The target is a lipocalin-like domain-containing protein from Bacteroidia: MDLTGKWRYIENYGYGVAEGELYLKQKGQMLAGRIVFTDKVEGESSYMIQEFLKGELEGRKVRLEAVEFDIIHSEFPITYQLDHWFGLLVDDNTIKGVSKDGQGVEGYFEFEKVATSLPMEI

The starting antibody Fv, with heavy (HC) and light (LC) chains each numbered sequentially: VH: QVQLVQSGAEVKKPGASVKVSCKASGYTFTDYGINWVRQAPRQGLEWMGMINTNTGKARYAQKFKDRVTMTRDTSTSTVYMELSSLRSEDTAVYYCARPFSWSMDDNRDYWGQGTLVTVSS VL: DIVMTQTPLSLSVTPGQPASISCRSSESDNDEYILLWKYWYLHKPGQPPQLLIYLLSERVSGVPDRFSGSGSGTDFTLKISRVEAEDVGVYYCMQTLKNIRTFGGGTKVEIK

Structure prediction before any mutation:
């Protein structure tokens, strides 16, 4: 199983939704990559975040954690929390699971593979 | 080393308030929230709420929402839990705890040592 | 409000024998992945609670593999394949639902 590629990302926090793209590169059981997404909180302007990820694949279990973030776009000053994802490979192209940040904010996410090649800058 | 160090035991009368502190060290304080959990004698664990240390906003369990206030001071890396209108059934050990993270480098939960609050006339 | 019903209230176990503790949530989630927000804690007197199992079945680092978690629907179970003296204490299930955390009533485990 090779998770290398571009994945569509959607997540529901209850009071907000994140959607964007995940770029993964797999080497053995180790994962590295980045996720770029727009966070849309009810009643607020959306903002765009990039997180740099490390992780691992163990059987069908996918773990990703953010190690650093950049605020790509925001109309207001914001601070952001590093996220952790735990998912299961439902099939070769779908990962579903749960996320949590350092403040304990919990979400439900899905990654759907859309390409096996990556941009050069990853 | 991540540590959460709580204030000492307190004895209070019914109707009073108590404010328990929890000082965090060994990590960036605003990166992690803090939960508060208590255990009364001969009873189980009871979640009271959590505070976002970056924004200062808290969420409370329904049972406590009218009597509990959680705050933090980023300059001292300290969170506080204040419980008002104390009753004898509020006698308990109160714990602060950092949310568990399933990271590759930090696969542990972190708890304060507990603070005994005794409410008696 | 969510109620977590934990059974049994206590267990007295011969050393080396298995133990099983069950927990039932009063609310069911419709999403299969929400079951992942299930946890087991061990609380020994004079110490803070200790997390053993997170995300239904995942062991915290350093927790022996004789501890295992499983579940489906509203029910989830902690099993200890061979109880040892160091396993004595009160076990609590916990779940999160919509960012609210709820503990079960506890199960006291002791050695005969």

All structures and binding changes described here are computed predictions, not experimental observations.

The LC swap L55F, in CDR-L2, is predicted to weaken binding. Leucine rests against target Phe86, and phenylalanine reaches target Val98 as well. However, LC Tyr54 loses its hydrogen bond to target Arg63, and HC Trp102 and Met104 lose some packing, suggesting that the larger ring unsettles the fit. The starting sequence remains the working design.

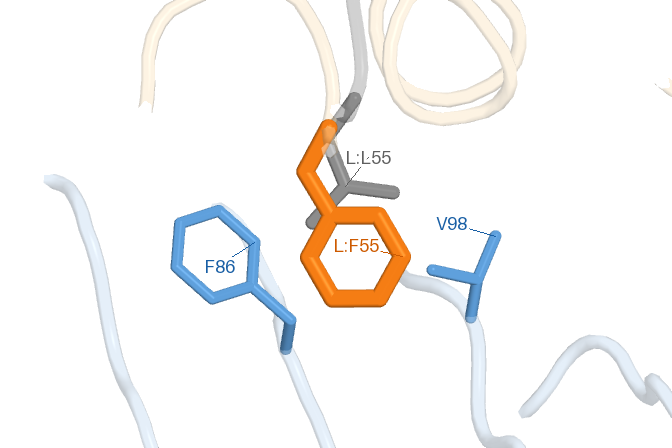
LC L55F beside target Phe86 and Val98, with the old side chain gray, the new one orange and target residues blue. These views use one predicted model apiece and draw its polar contacts as dashes; the text goes by what most predictions agree on, which may be fewer bonds.

The mutant LC Y33V+I34L, in CDR-L1, outperforms the start in silico. Tyr33 packs only against target Lys96, whereas valine also meets Gly97 and Tyr108; Leu34 preserves isoleucine's contact with Tyr108. Nearby, LC Glu32 gains a salt bridge to target Arg60 and packing against Leu88. The loop seems to sit more snugly, and both swaps enter the working design.

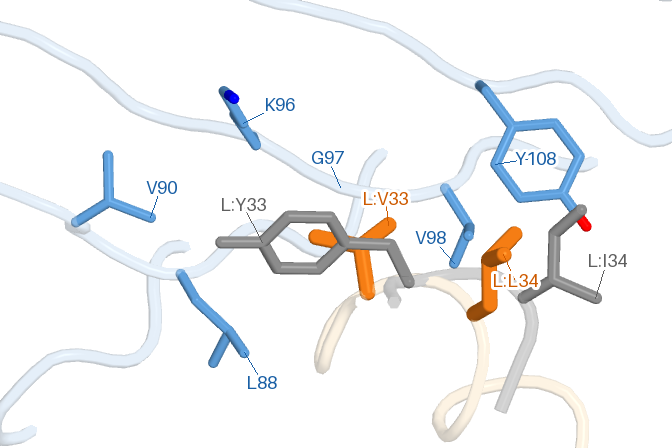
LC Y33V+I34L with target Lys96, Gly97 and Tyr108.

With HC G33L+T53Y, in CDR-H1 and CDR-H2, the modelled interaction gets much weaker. Gly33 hydrogen-bonds through its backbone to target Gly102 and Gln103, and Thr53 also bonds to Gln103. Bulky side chains may prevent this close approach, but the mutant cannot be placed reliably, so the cause is uncertain.

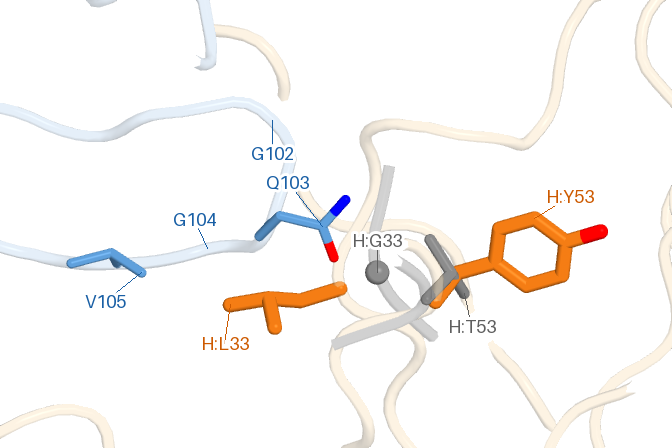
HC G33L+T53Y laid onto the earlier design's pose, near target Gly102 and Gln103.

Pairing HC T30N, in CDR-H1, with the reversion LC V33Y gives a mutant that is inferior by the score. Asn30 keeps threonine's backbone hydrogen bond to target Gln103. Tyr33 holds target Lys96 and Gly97 but misses Tyr108, while LC Trp37 and Glu58 shed some packing. This fits a preference for valine, although neither swap is tested alone.

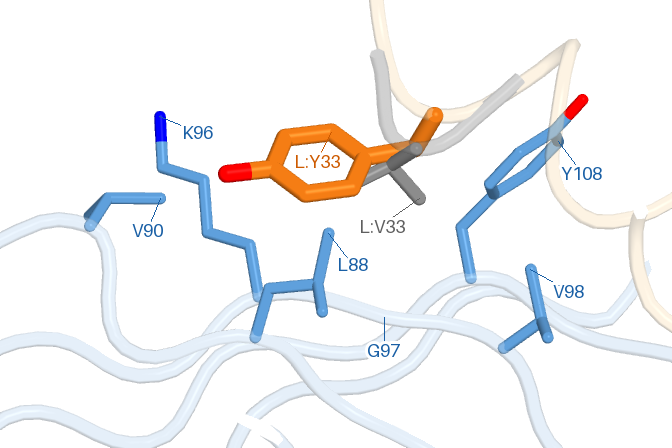
LC V33Y alongside target Lys96, Gly97 and Tyr108.

HC N54T+S101H, in CDR-H2 and CDR-H3, leaves predicted binding about the same. Thr54 still touches target Thr79 and adds hydrogen bonds to Gln81 and Gln103. His101 retains serine's bond to target His84, packs around it and bonds to the backbone of Lys100. Losses at target Val98 and Glu106 may cancel these gains, and neither swap is kept.

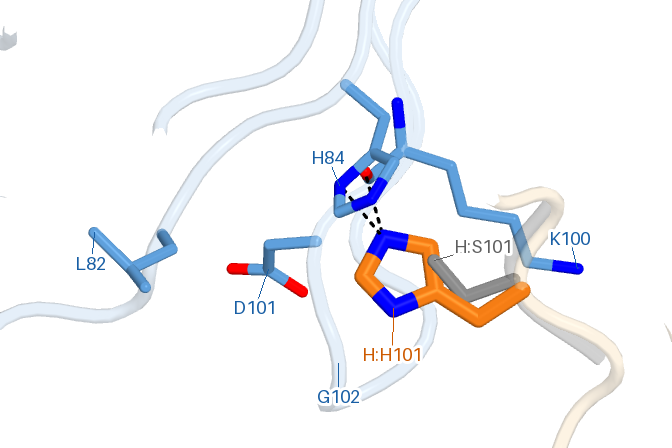
HC S101H among target His84, Lys100, Asp101 and Gly102.

LC L36Y+Y54D, in CDR-L1 and the framework, underperforms in silico. Tyr36 adds target Leu88 to leucine's contacts with Phe86 and Val98. Asp54 trades tyrosine's hydrogen bond to target Arg63 for a salt bridge to Lys100, which loses its bond to the HC Phe100 backbone. A new charge pair may not repay the bonds given up.

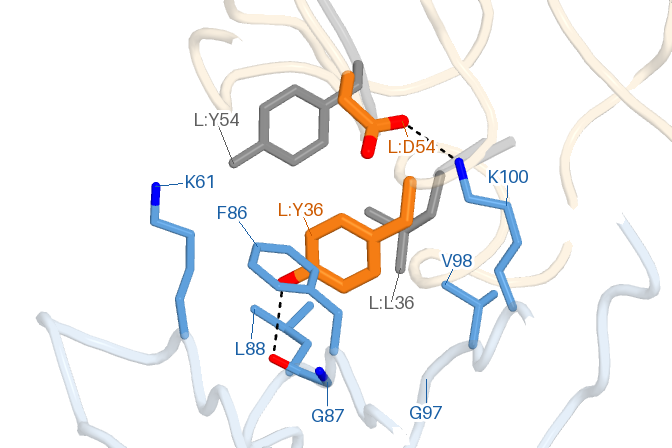
LC L36Y+Y54D with target Phe86, Leu88, Val98 and Lys100.

The modelled interaction is essentially unchanged by HC Y32F+M104L, in CDR-H1 and CDR-H3. Either ring at position 32 lies against target Gly102, so the hydroxyl looks dispensable. Leu104 preserves methionine's packing along target Lys54 to Glu56 and its backbone bond to Glu65, with extra packing against Arg63 and Glu65. The working design stays as it is.

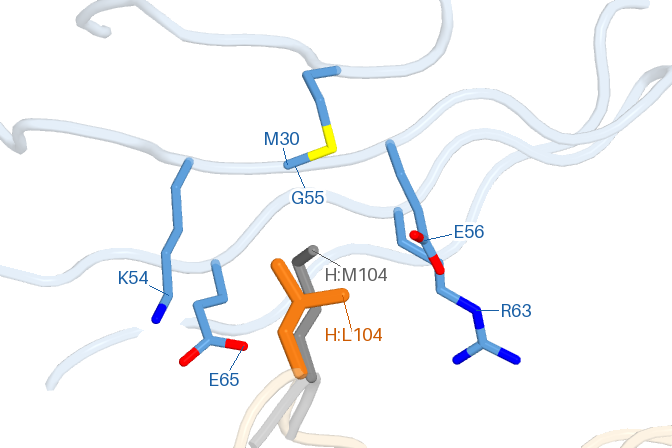
HC M104L near target Lys54, Gly55, Glu56, Arg63 and Glu65.

HC R59W+S103Y, in CDR-H2 and CDR-H3, is predicted to weaken binding. Arg59 only grazes target Tyr15, and tryptophan finds no lasting partner. Ser103 brushes target Glu65 and His84, while tyrosine settles against His84 and Asp101. Its neighbour, HC Met104, loses its hold on target Lys54 to Glu56, perhaps because the ring displaces the loop.

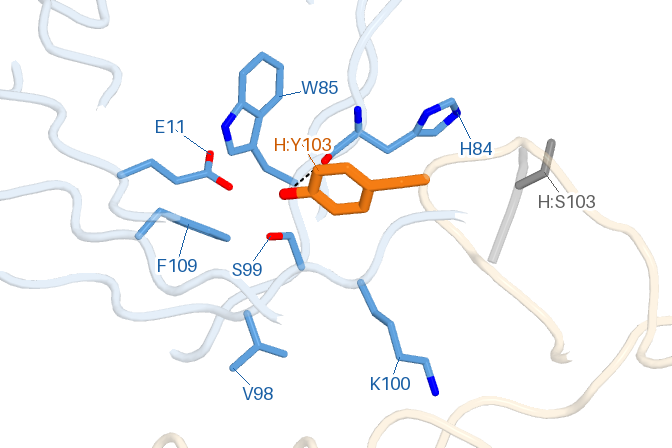
HC S103Y near target His84 and Lys100, with the old binder laid onto the new pose.

With LC T96D, in CDR-L3, the modelled interaction gets weaker. Threonine touches and hydrogen-bonds to target Glu106; aspartate instead puts a negative charge beside that carboxylate. Repulsion is the likely cause, and the bonds from LC Asn99 to target Glu106 and from HC Phe100 to target Lys100 also disappear.

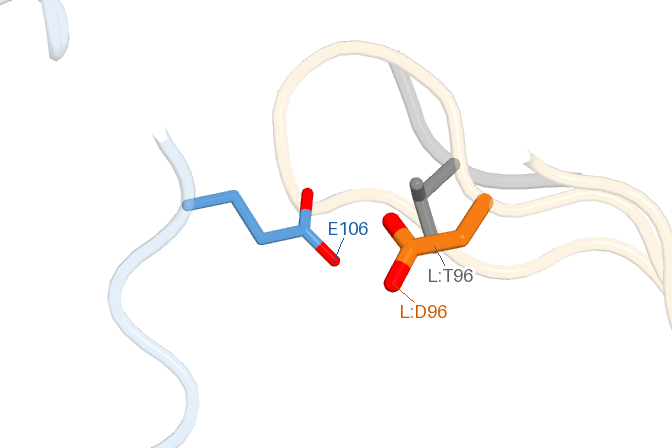
LC T96D next to target Glu106.

The framework mutant LC Y54P is inferior by the score. Proline cannot supply tyrosine's hydrogen bond to target Arg63 and makes no stable contact, while LC Leu34 and Trp37 lose some packing. Aspartate at this position also loses that bond, which suggests that it matters, though proline may additionally strain the backbone.

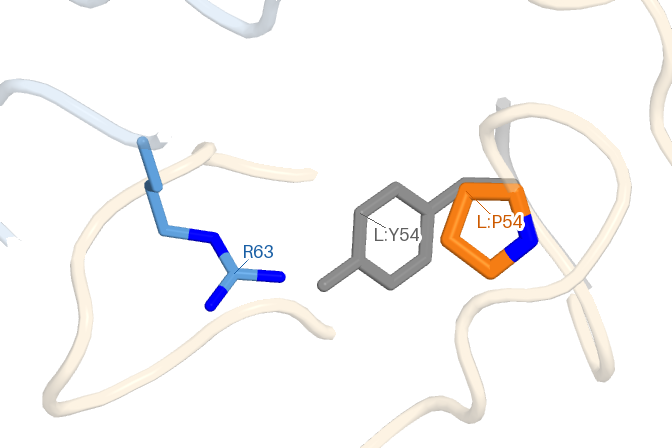
LC Y54P next to target Arg63.

HC T30A + LC E32V performs about as well as the working design in silico. Ala30 bonds to target Gln103, as threonine does, and also to Gln81, using only its backbone. Val32 gives up the salt bridge to target Arg60 and most contact with Leu88, so these may be dispensable, unless the other swap compensates. Neither is carried forward.

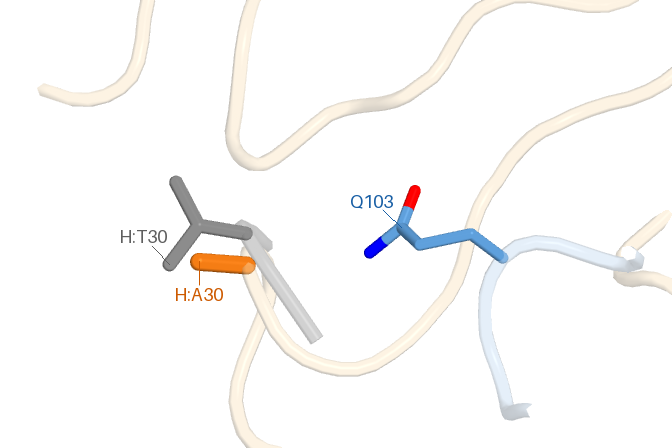
HC T30A beside target Gln103.

LC W37L, in CDR-L1, is predicted to strengthen binding. Leucine keeps the packing against target Val98, Glu106 and Tyr108, although tryptophan's contact with Lys100 and hydrogen bond to Tyr108 are gone. LC Tyr39 now bonds to target Glu106, possibly because the smaller side chain leaves room. The swap joins the working design.

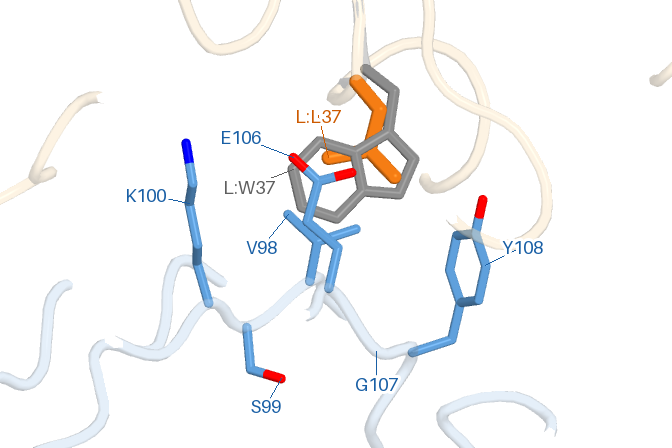
LC W37L among target Val98, Lys100, Glu106 and Tyr108.

The CDR-H3 mutant HC P99E+S103H is superior by the score. Glu99 keeps proline's contact with target Gly104 and adds packing and a salt bridge with Lys100. His103 preserves the hydrogen bond that serine now makes to target Glu65 and packs against it too. HC Arg59 and LC Ser57 gain bonds to target Gly104 and Lys61, respectively, while HC Tyr32 and Met50 lose packing. Charge pairing and a closer fit could each contribute, and both swaps are kept.

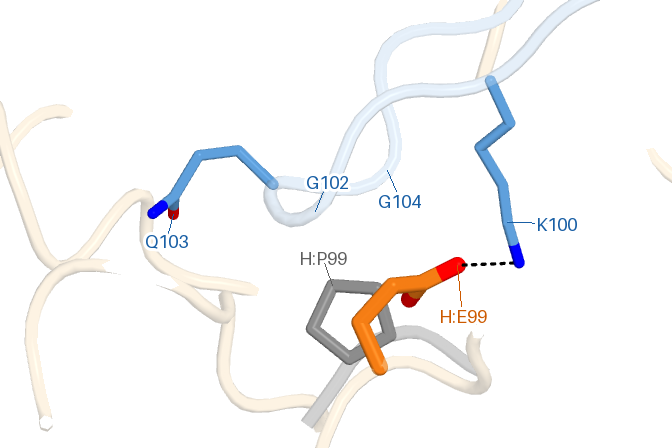
HC P99E with target Lys100 and Gly104.

HC T53V, in CDR-H2, makes little difference to predicted binding. Valine keeps the backbone bond to target Gln103 but lacks threonine's side-chain bond. HC Asp31 picks up a backbone bond to that glutamine, which may compensate. The working design retains threonine.

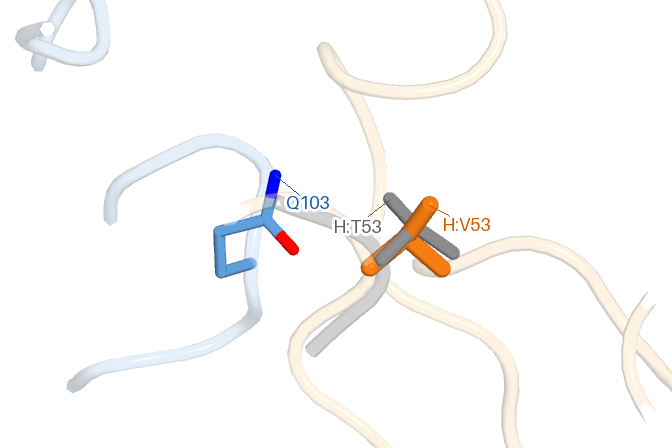
HC T53V beside target Gln103.

The best design combines LC Y33V+I34L+W37L with HC P99E+S103H and far outperforms the start in silico: VH: QVQLVQSGAEVKKPGASVKVSCKASGYTFTDYGINWVRQAPRQGLEWMGMINTNTGKARYAQKFKDRVTMTRDTSTSTVYMELSSLRSEDTAVYYCAREFSWHMDDNRDYWGQGTLVTVSS VL: DIVMTQTPLSLSVTPGQPASISCRSSESDNDEVLLLLKYWYLHKPGQPPQLLIYLLSERVSGVPDRFSGSGSGTDFTLKISRVEAEDVGVYYCMQTLKNIRTFGGGTKVEIK

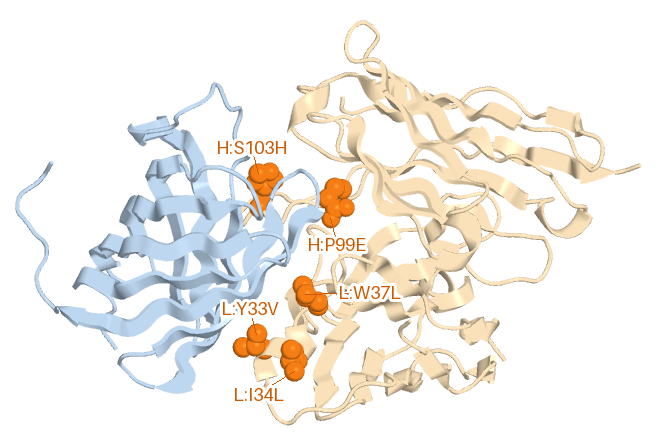
The whole final complex, with the target pale blue, the binder pale orange and side chains that differ from the start as orange spheres.

The predictions favor moderately sized aliphatic side chains over the target strands bearing Phe86, Leu88, Val98 and Tyr108: valine at LC 33 and leucine at LC 34, 36, 37 and 55. HC Trp102, never varied, supplies aromatic packing alongside, while HC 104 appears to accept methionine or leucine.

Around this patch, they favor complementary polar partners: HC Glu99 for target Lys100, HC His103 for target Glu65, LC Tyr54 for target Arg63, and LC Thr96 for target Glu106. Salt bridges from HC Asp105, LC Glu58 and LC Arg101 complete the rim, though their worth is untested. The target's Gly102 and Gln103 loop is held largely through backbone bonds, which seem best served by glycine at HC 33 and a compact residue at HC 53.

The predictions argue against a negative charge beside target Glu106, replacing LC Tyr54, crowding the Gln103 loop, and large rings whose new contacts come at the expense of existing ones.